# Designing a nanobody against an Hsp20 family protein

The target is an Hsp20/alpha crystallin family protein from a Hydrogenedentes bacterium, possibly a single domain of it.

Target sequence: MTACAPQVATRYLIPRVNVVDEAERVVIEAELPGVAKADLSLEVKDGELTLVGKRANATREGHYIMRERAFADYRRVFALSNAIDPTRIEAEMKDGLLTVTLHKTDRVKPRKINVN

Starting nanobody (VHH): EVQLVESGGGQVETGGSLRLSCQASGSDANSYNNAWFRQRPGKEREFVATINSDGTIKTYGSSVKGRFTISRDNAKSTVYLQMNSLKPEDTAVYYCYAARGGSTSWGQGTQVTVSS

Modelled complex:
């Protein structure tokens, strides 16, 4: 009975990640197979980076007789230190691997964000 | 060398909404990262929101707390700031900003006034 309990796919898959803390930046590497760059969303607010990757839903003829990979989007949240400059975030997607570069603030140059 | 023209400012009641637009013109206008900054009366200019050139990365300042949404429509070379649940402390001149590498440009600003 318990082995046959129904399972409802979650709304999100959690991508596998590596996080590297370097002197001037933090680099996040996230595995997002099936996500195009146009379907990627990275938002920073309230000290958190929220990553959402919408998967392309490939239409196949036939019916599944085994499906281990759920049809679900990716989502993951990262707590960010105060040292991250929210205006200097870059992302690159290649072969299902997302690389997010989060540059640290330059504490001696607040004038980088000056306005007239 | 991009030129930016803001529009959509004006007077609105507390709790109301406004949408600011920033029309970009010039060569490669869609290749720039864009931001909104504001200068409240008697305060230094502050960061409000950013969006990268393809719209995949968005960041928000802590003062807007999920009330503002930045977006862009590259077919129209326009960046938007949707401002909801406006408060009197949101009264400011709002500036559009564009950057790519070492190249930067500022708009002239648009006044937003939130009355109680």
């Amino acid at each position: 009975m318990t082995a046959c309990a129904p399972q409802v796919a979650t709304r999100y898959l959690i991508p596998r990640v590596n996080v590297v803390d370097e002197a001037e930046r933090v680099v996040i590497e996230a595995e997002l197979p099936g996500v195009a760059k146009a379907d990627l969303s990275l938002e920073v607010k309230d000290g958190e980076l929220t990553l959402v990757g919408k998967r392309a839903n490939a239409t196949r003829e036939g019916h599944y007789i085994m499906r281990e990979r759920a049809f679900a989007d990716y989502r993951r949240v990262f707590a960010l230190s105060n040292a991250i400059d929210p205006t200097r975030i870059e992302a690159e997607m290649k072969d299902g691997l997302l690389t997010v570069t989060l540059h640290k603030t330059d504490r001696v140059k607040p004038r980088k964000i000056n306005v007239n | 060398e991009v030129q930016l023209v803001e529009s959509g400012g004006g007077q609105v009641e507390t709790g109301g909404s406004l949408r600011l637009s920033c029309q970009a013109s010039g060569s490669d206008a869609n290749s720039y990262n864009n931001a909104w900054f504001r200068q409240r009366p008697g305060k230094e200019r502050e960061f409000v929101a950013t969006i990268n050139s393809d719209g995949t990365i968005k960041t928000y300042g802590s003062s807007v707390k999920g009330r503002f949404t930045i977006s862009r429509d590259n077919a129209k070379s326009t960046v938007y700031l949707q401002m909801n649940s406006l408060k009197p402390e949101d009264t400011a001149v709002y500036y559009c900003y564009a950057a790519r590498g070492g190249s930067t440009s500022w708009g002239q600003g648009t006044q937003v006034t939130v009355s109680s």

The target's site includes strand residues L40, L42 to K45 and I89 to M93, along with loop residues K37, D46 and P86 to R88. The starting binder meets it mainly through CDR2, pairing backbone to backbone with target L42 and V44.

All structures and changes in binding described here are computed, not measured. Numbering is sequential along each chain and follows no antibody scheme. Mutations are always in the binder, and each round is compared with the working design, the best so far.

## Round 1

Problem: In CDR2, T56 packs against target K37 and makes a backbone hydrogen bond with L42, while K58 pairs with the target backbone at L42 and V44. What does T56L/K58H do?

Solution: It ranks lower, so the starting design stays. The variant has no reliable pose, and the contacts cannot show which mutation is responsible.

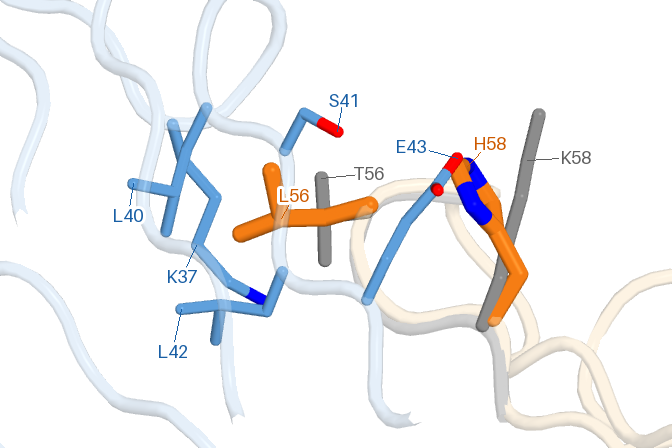
T56L/K58H laid onto the earlier pose near target K37, L40 and L42, with old side chains gray, new ones orange and target residues blue. Here and below, any dashes link polar atoms that lie close in one sampled model; the description keeps to bonds found in a majority of the models.

## Round 2

Problem: N52 in CDR2 has no consistent target contact, and T56 lies against target K37. How does N52D/T56V compare?

Solution: The pair is expected to enhance affinity and becomes the working design. V56 keeps the backbone bond to target L42 but now packs on L40, and binder Y60 gains contact with target E43. D52 makes no lasting contact. Replacing threonine's hydroxyl with a methyl may suit the nonpolar L40, though neither mutation is tested alone.

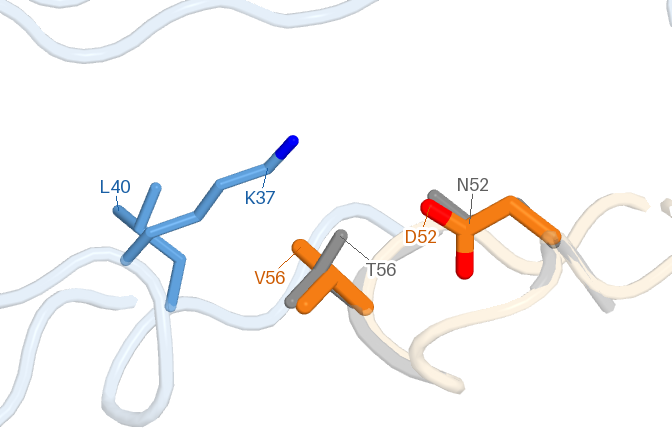
N52D/T56V with target K37 and L40.

## Round 3

Problem: V56 touches target L40 and bonds to L42, I57 rests on target L42 and I89 to A91, and A99 in CDR3 has no steady partner. What follows from V56L/I57V/A99P?

Solution: This variant ranks far higher, and all three mutations are carried forward. The pose shifts. L56 packs on target K37, A91 and E92 without the L42 bond, V57 keeps its predecessor's partners, and P99 meets target T87 and R88.

Binder N33 now hydrogen-bonds to the target backbone at T87 and I89, and binder A35 touches T87. Binder T59 loses its bond to target P86, and Y60 its packing on K45. The smaller valine and rigid proline may together let the binder settle against the target's loop.

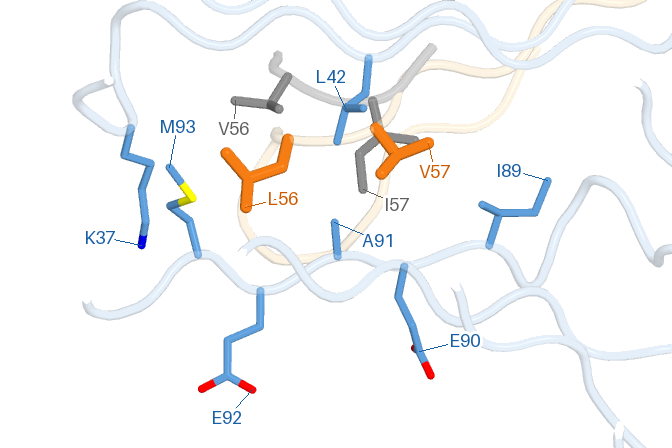
V56L/I57V with target K37, L42 and I89 to M93.

## Round 4

Problem: N34 in CDR1 lacks a steady target contact, and K58 pairs with target L42 and V44 through its backbone. What is the effect of N34V/K58H?

Solution: The change is expected to help, and both mutations join the working design. H58 keeps the same backbone bonds and V34 gains no partner, so the contacts do not explain the gain. L56 and H58 ranked lower together in round 1, which suggests that their value depends on the surrounding residues.

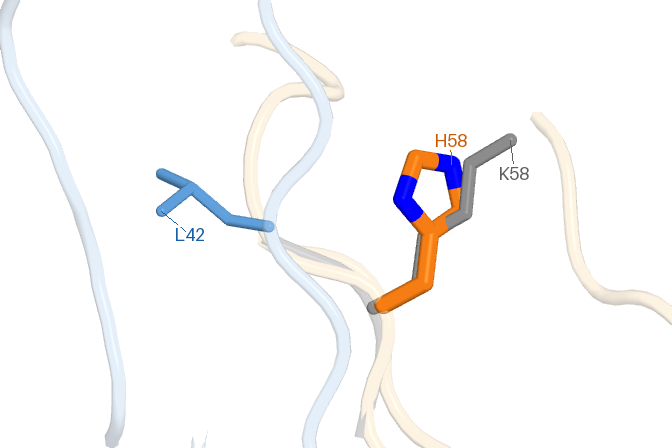
K58H beside target L42.

## Round 5

Problem: In the working design, D52 packs on target E90 and hydrogen-bonds to the A91 backbone. T59 touches target V44 and P86, and R100 in CDR3 lies against the like-charged target R88. How does D52Y/T59Q/R100Y fare?

Solution: It ranks far lower and is dropped. No dependable pose emerges. Any relief of charge repulsion may be outweighed by losing the aspartate's bond or by crowding from the larger residues at 52 and 59.

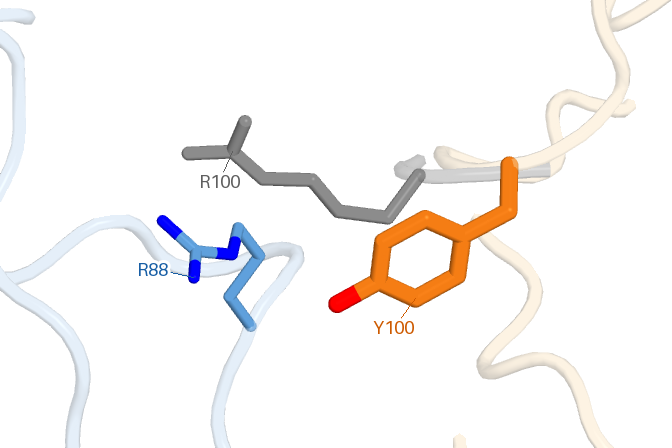
R100Y laid onto the earlier pose beside target R88.

## Round 6

Problem: A35 in CDR1 packs on target T87, D54 in CDR2 only grazes target K37 and A91, and H58 pairs with target L42 and V44. What does A35L/D54E/H58Y do?

Solution: It is expected to reduce affinity sharply and is not kept. The pose becomes uncertain. All three side chains grow, and leucine may not fit where alanine meets target T87.

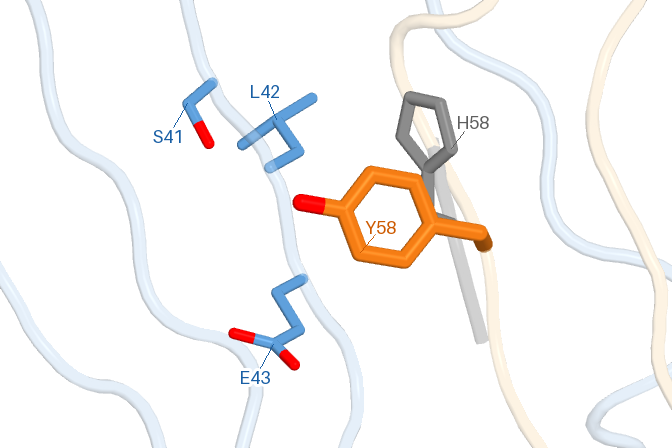
H58Y with target S41, L42 and E43.

## Round 7

Problem: N33 in CDR1 hydrogen-bonds to the target backbone at T87 and I89, and L56 packs on target K37, A91 and E92. Where does N33Y/L56D rank?

Solution: It ranks far lower, with no convincing pose, and the working design stands. Tyrosine probably cannot reproduce the compact amide's bonds, while aspartate gives up nonpolar packing and could bring negative charge near target E92.

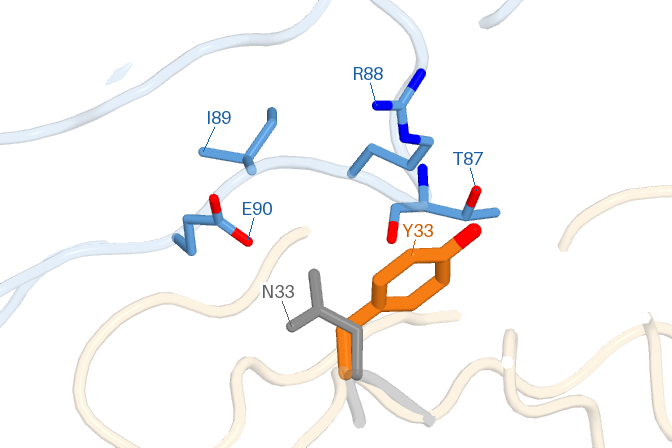
N33Y laid onto the earlier pose near target T87 to E90.

## Round 8

Problem: N33 bonds to the backbone of target T87 and I89. T50 in CDR2 bonds to the target P86 backbone and packs on T87. What comes of N33F/T50F?

Solution: The pair is expected to hurt greatly and is discarded. No pose is well supported. Phenylalanine side chains cannot form these hydrogen bonds, and the rings may also crowd the target's loop.

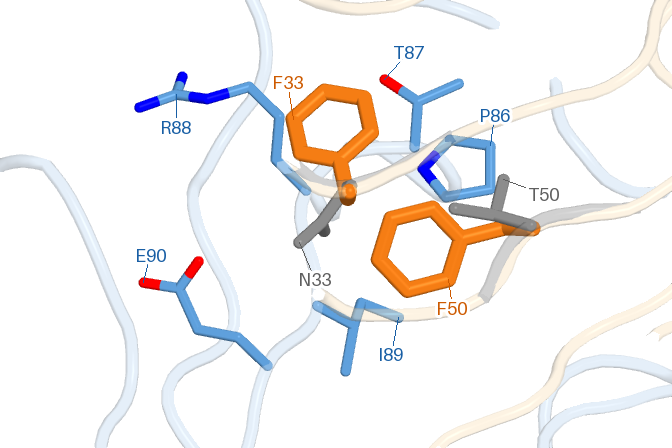
N33F/T50F laid onto the earlier pose along target P86 to E90.

## Round 9

Problem: T50 contacts target P86 and T87, L56 contacts target K37, A91 and E92, and P99 contacts target T87 and R88. How does T50M/L56K/P99L compare?

Solution: It ranks far lower and is set aside. The binder has no reliable placement. Methionine removes a hydroxyl, lysine may be repelled by target K37, and leucine loosens a backbone that proline constrains. Any of these could contribute.

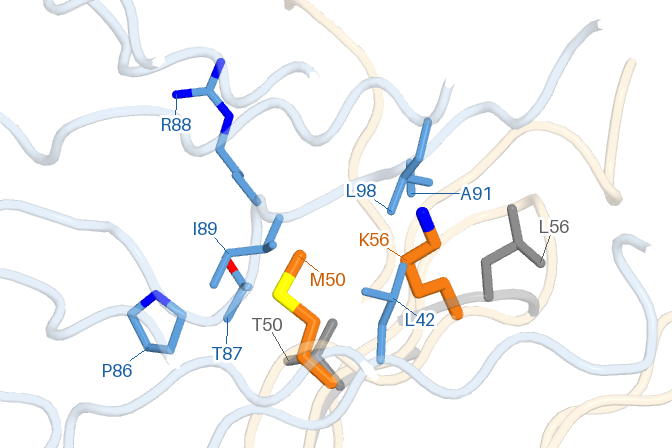
T50M/L56K laid onto the earlier pose near target L42, P86, T87 and A91.

## Round 10

Problem: L56 packs on target K37, A91 and E92, V57 on target L42 and I89 to A91, and P99 on target T87 and R88. What does L56I/V57I/P99A do?

Solution: A large reduction in affinity is expected, so the working design remains. The pose shifts, with I56 touching target K37 and L40 and forming the backbone bond to L42. I57 keeps the same partners, but A99 loses its hold, and binder N33 and A35 lose their contacts with the target. This nearly reverses round 3, suggesting that these positions jointly set the pose.

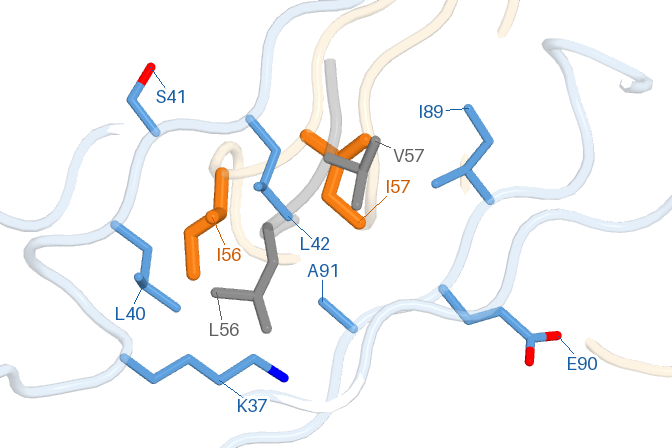
L56I/V57I with target K37, L40, L42 and I89 to A91.

## Round 11

Problem: D54 brushes target K37 and A91, V57 packs on target L42 and I89 to A91, and R100 sits against target R88. How does D54Y/V57T/R100H fare?

Solution: It ranks lower and is not adopted. Y54 packs on target K37 and E92, but T57 retains only L42 and I89, and H100 has no steady contact. A polar threonine may suit this nonpolar patch poorly, and the lost packing on target R88 may offset any relief of repulsion.

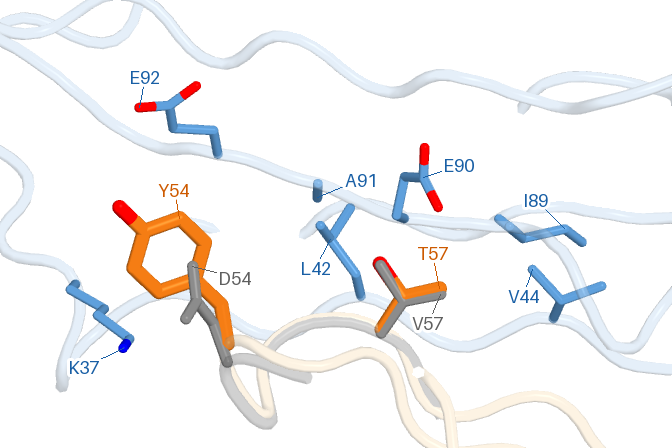
D54Y/V57T with target K37, L42 and I89 to E92.

## Round 12

Problem: L56 lies against target K37, A91 and E92, and V57 against target L42 and I89 to A91. What is the effect of L56V/V57I?

Solution: The pair is expected to hurt greatly and is dropped. No trustworthy pose remains, although binder P99 is still present. Proline alone therefore seems insufficient, and the shapes at 56 and 57 appear to matter even among nonpolar residues.

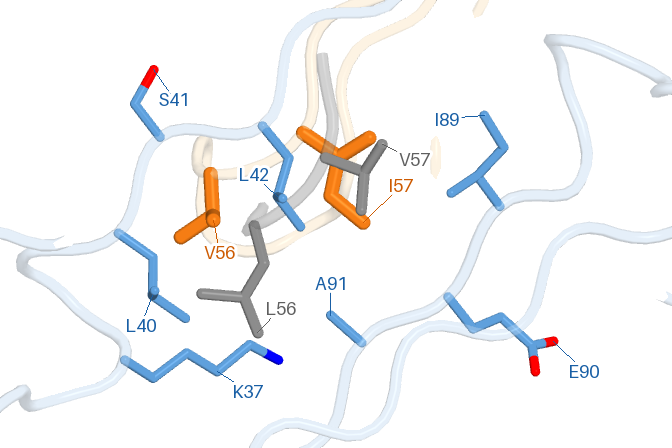
L56V/V57I with target K37, L40, L42 and I89 to A91.

## Round 13

Problem: D52 touches target E90 and bonds to the A91 backbone, while L56 packs on target K37, A91 and E92. Where does D52M/L56S rank?

Solution: Far lower, so the working design is unchanged. The pose is unresolved. Methionine likely forfeits the hydrogen bond, and serine may be too small and polar to replace leucine's packing.

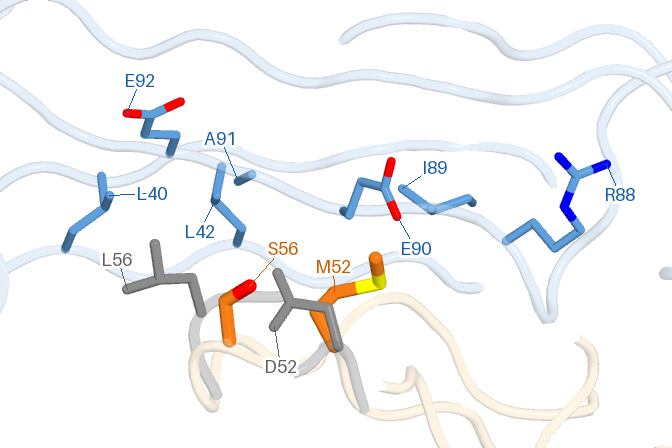
D52M/L56S laid onto the earlier pose near target L40, L42 and E90 to E92.

## Round 14

Problem: D52 contacts target E90 and A91, L56 contacts target K37, A91 and E92, and Y97 in CDR3 just reaches target T87. What follows from D52L/L56F/Y97Q?

Solution: Affinity is expected to fall steeply, and the variant is discarded. It has no dependable pose. Leucine resembles aspartate in shape but lacks its hydrogen-bonding group, and phenylalanine may be too bulky at 56. The role of Y97Q cannot be separated.

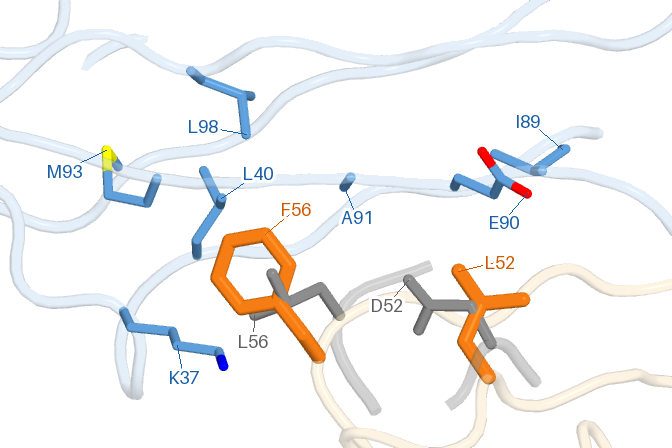
D52L/L56F with target K37, L40, E90 and A91.

## Round 15

Problem: T59 packs on target V44 and P86, and P99 on target T87 and R88. How does T59N/P99L compare?

Solution: It ranks far lower and is not kept. Its placement is uncertain. Asparagine lacks the methyl group that may suit the nonpolar V44 and P86, and losing proline could weaken the fit along the same target loop.

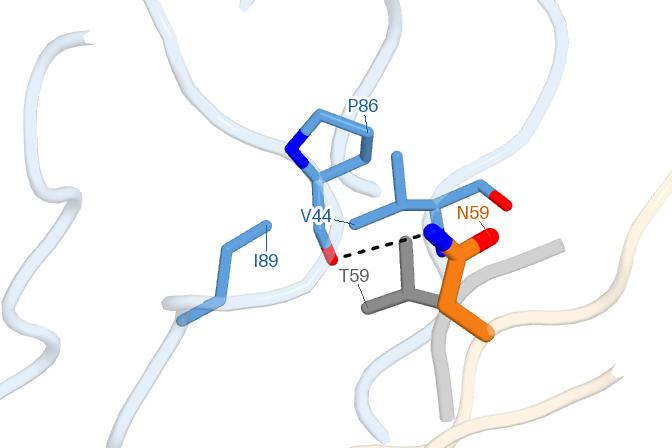
T59N with target V44, P86 and I89.

## Round 16

Problem: L56 rests on target K37, A91 and E92, and P99 on target T87 and R88. What does L56N/P99E do?

Solution: It is expected to hurt substantially, leaving the working design in place. No clear pose forms. Glutamate could in principle pair with target R88, but any such benefit seems smaller than the cost of losing leucine's packing and proline's rigidity.

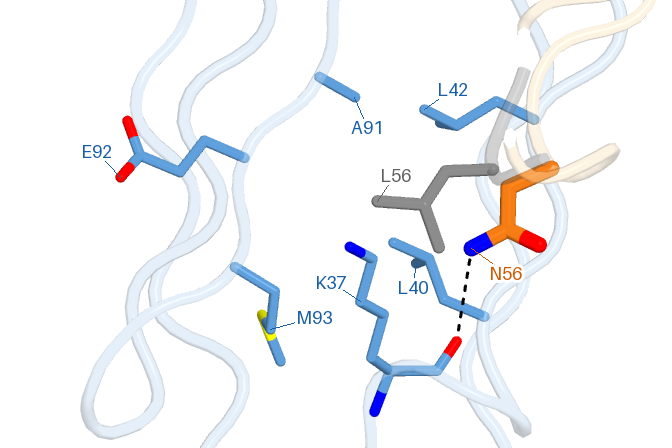
L56N with target K37, A91 and E92.

## Round 17

Problem: D52 bonds to target A91 and touches E90, D54 skims target K37 and A91, and L56 packs on target K37, A91 and E92. How does D52T/D54Y/L56G fare?

Solution: The variant ranks far lower, lacks a reliable pose and is dropped. Y54 was compatible with a defined pose in round 11, so suspicion falls more on the altered bonding group at 52 and the missing side chain at 56.

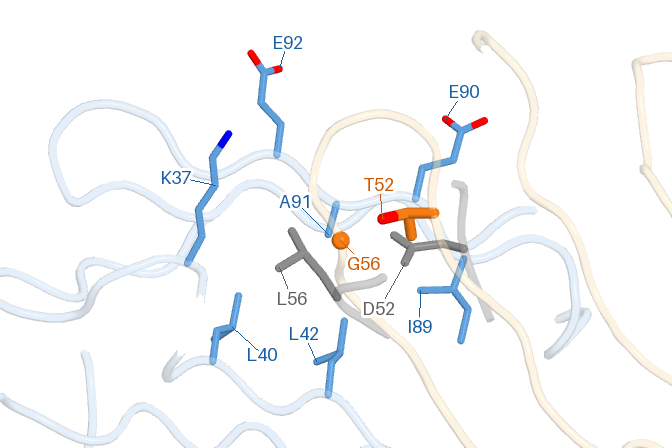
D52T/L56G with target K37 and E90 to E92.

## Round 18

Problem: D52 packs on target E90 and bonds to the A91 backbone, and V57 packs on target L42 and I89 to A91. What comes of D52N/V57I?

Solution: The pair is expected to reduce affinity and is not carried forward. N52 loses the bond and only grazes target I89 and A91. I57 keeps the same partners, while binder L56 gains contact with target L40 and L42. Aspartate may be the better acceptor for the backbone NH, though the larger isoleucine could also nudge CDR2 out of place.

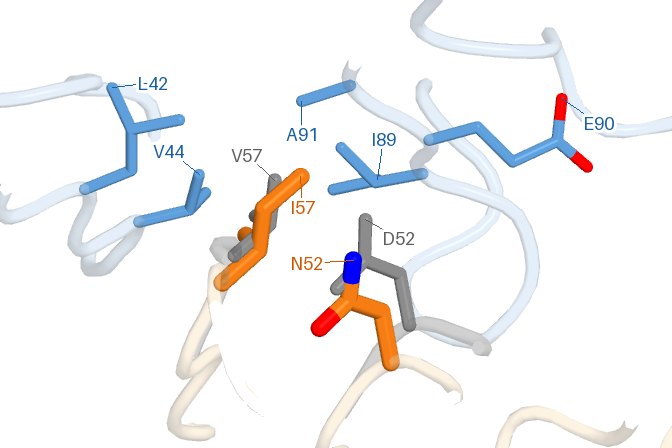
D52N/V57I with target L42 and I89 to A91.

## Round 19

Problem: N33 bonds to the target backbone at T87 and I89, L56 packs on target K37, A91 and E92, and T59 on target V44 and P86. Where does N33T/L56F/T59I rank?

Solution: It ranks far lower and is set aside. No pose is convincing. Threonine may be too short to make asparagine's bonds, and the larger residues at 56 and 59 may crowd the interface.

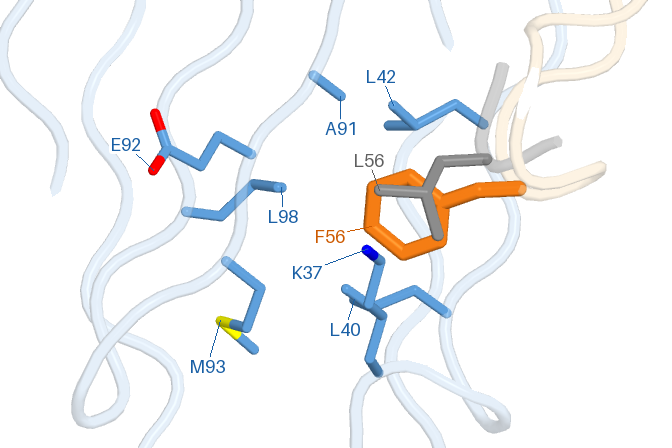
L56F with target K37, A91 and E92.

## The resulting design

The best design overall comes from round 4. It carries N34V/N52D/T56L/I57V/K58H/A99P, ranks far higher than the start and has a confidently predicted interface.

Final sequence: EVQLVESGGGQVETGGSLRLSCQASGSDANSYNVAWFRQRPGKEREFVATIDSDGLVHTYGSSVKGRFTISRDNAKSTVYLQMNSLKPEDTAVYYCYAPRGGSTSWGQGTQVTVSS

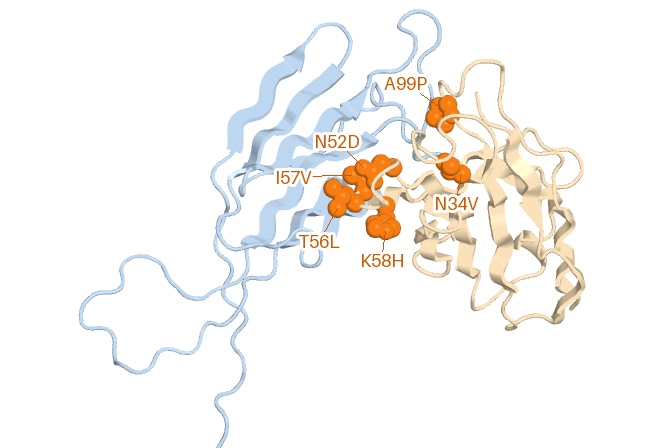
The final complex, with the target pale blue, the binder pale orange and side chains that differ from the start as orange spheres.

## What this target wants

The predictions favor a binder that pairs with one target strand while holding the P86 to E92 stretch. Binder H58 and Y60 supply backbone bonds to target L42 and V44. Beside them, medium-sized nonpolar side chains are favored: leucine at 56 against target K37, A91 and E92, and valine at 57 against L42 and I89 to A91.

Compact polar residues suit the target's exposed backbone, with binder N33 bonding to T87 and I89, T50 to P86, and D52 to A91. Binder A35, F37, F47 and P99 pack around target T87, and binder T59 covers target V44 and P86.

The predictions argue against bulky replacements at binder positions 33, 35, 50, 52 and 59, against exchanging L56 or V57 even for close relatives, and against giving up P99. No variant that removes the like charge of binder R100 ranks higher. Because every round combines mutations, these preferences apply to the set of residues more firmly than to any single one.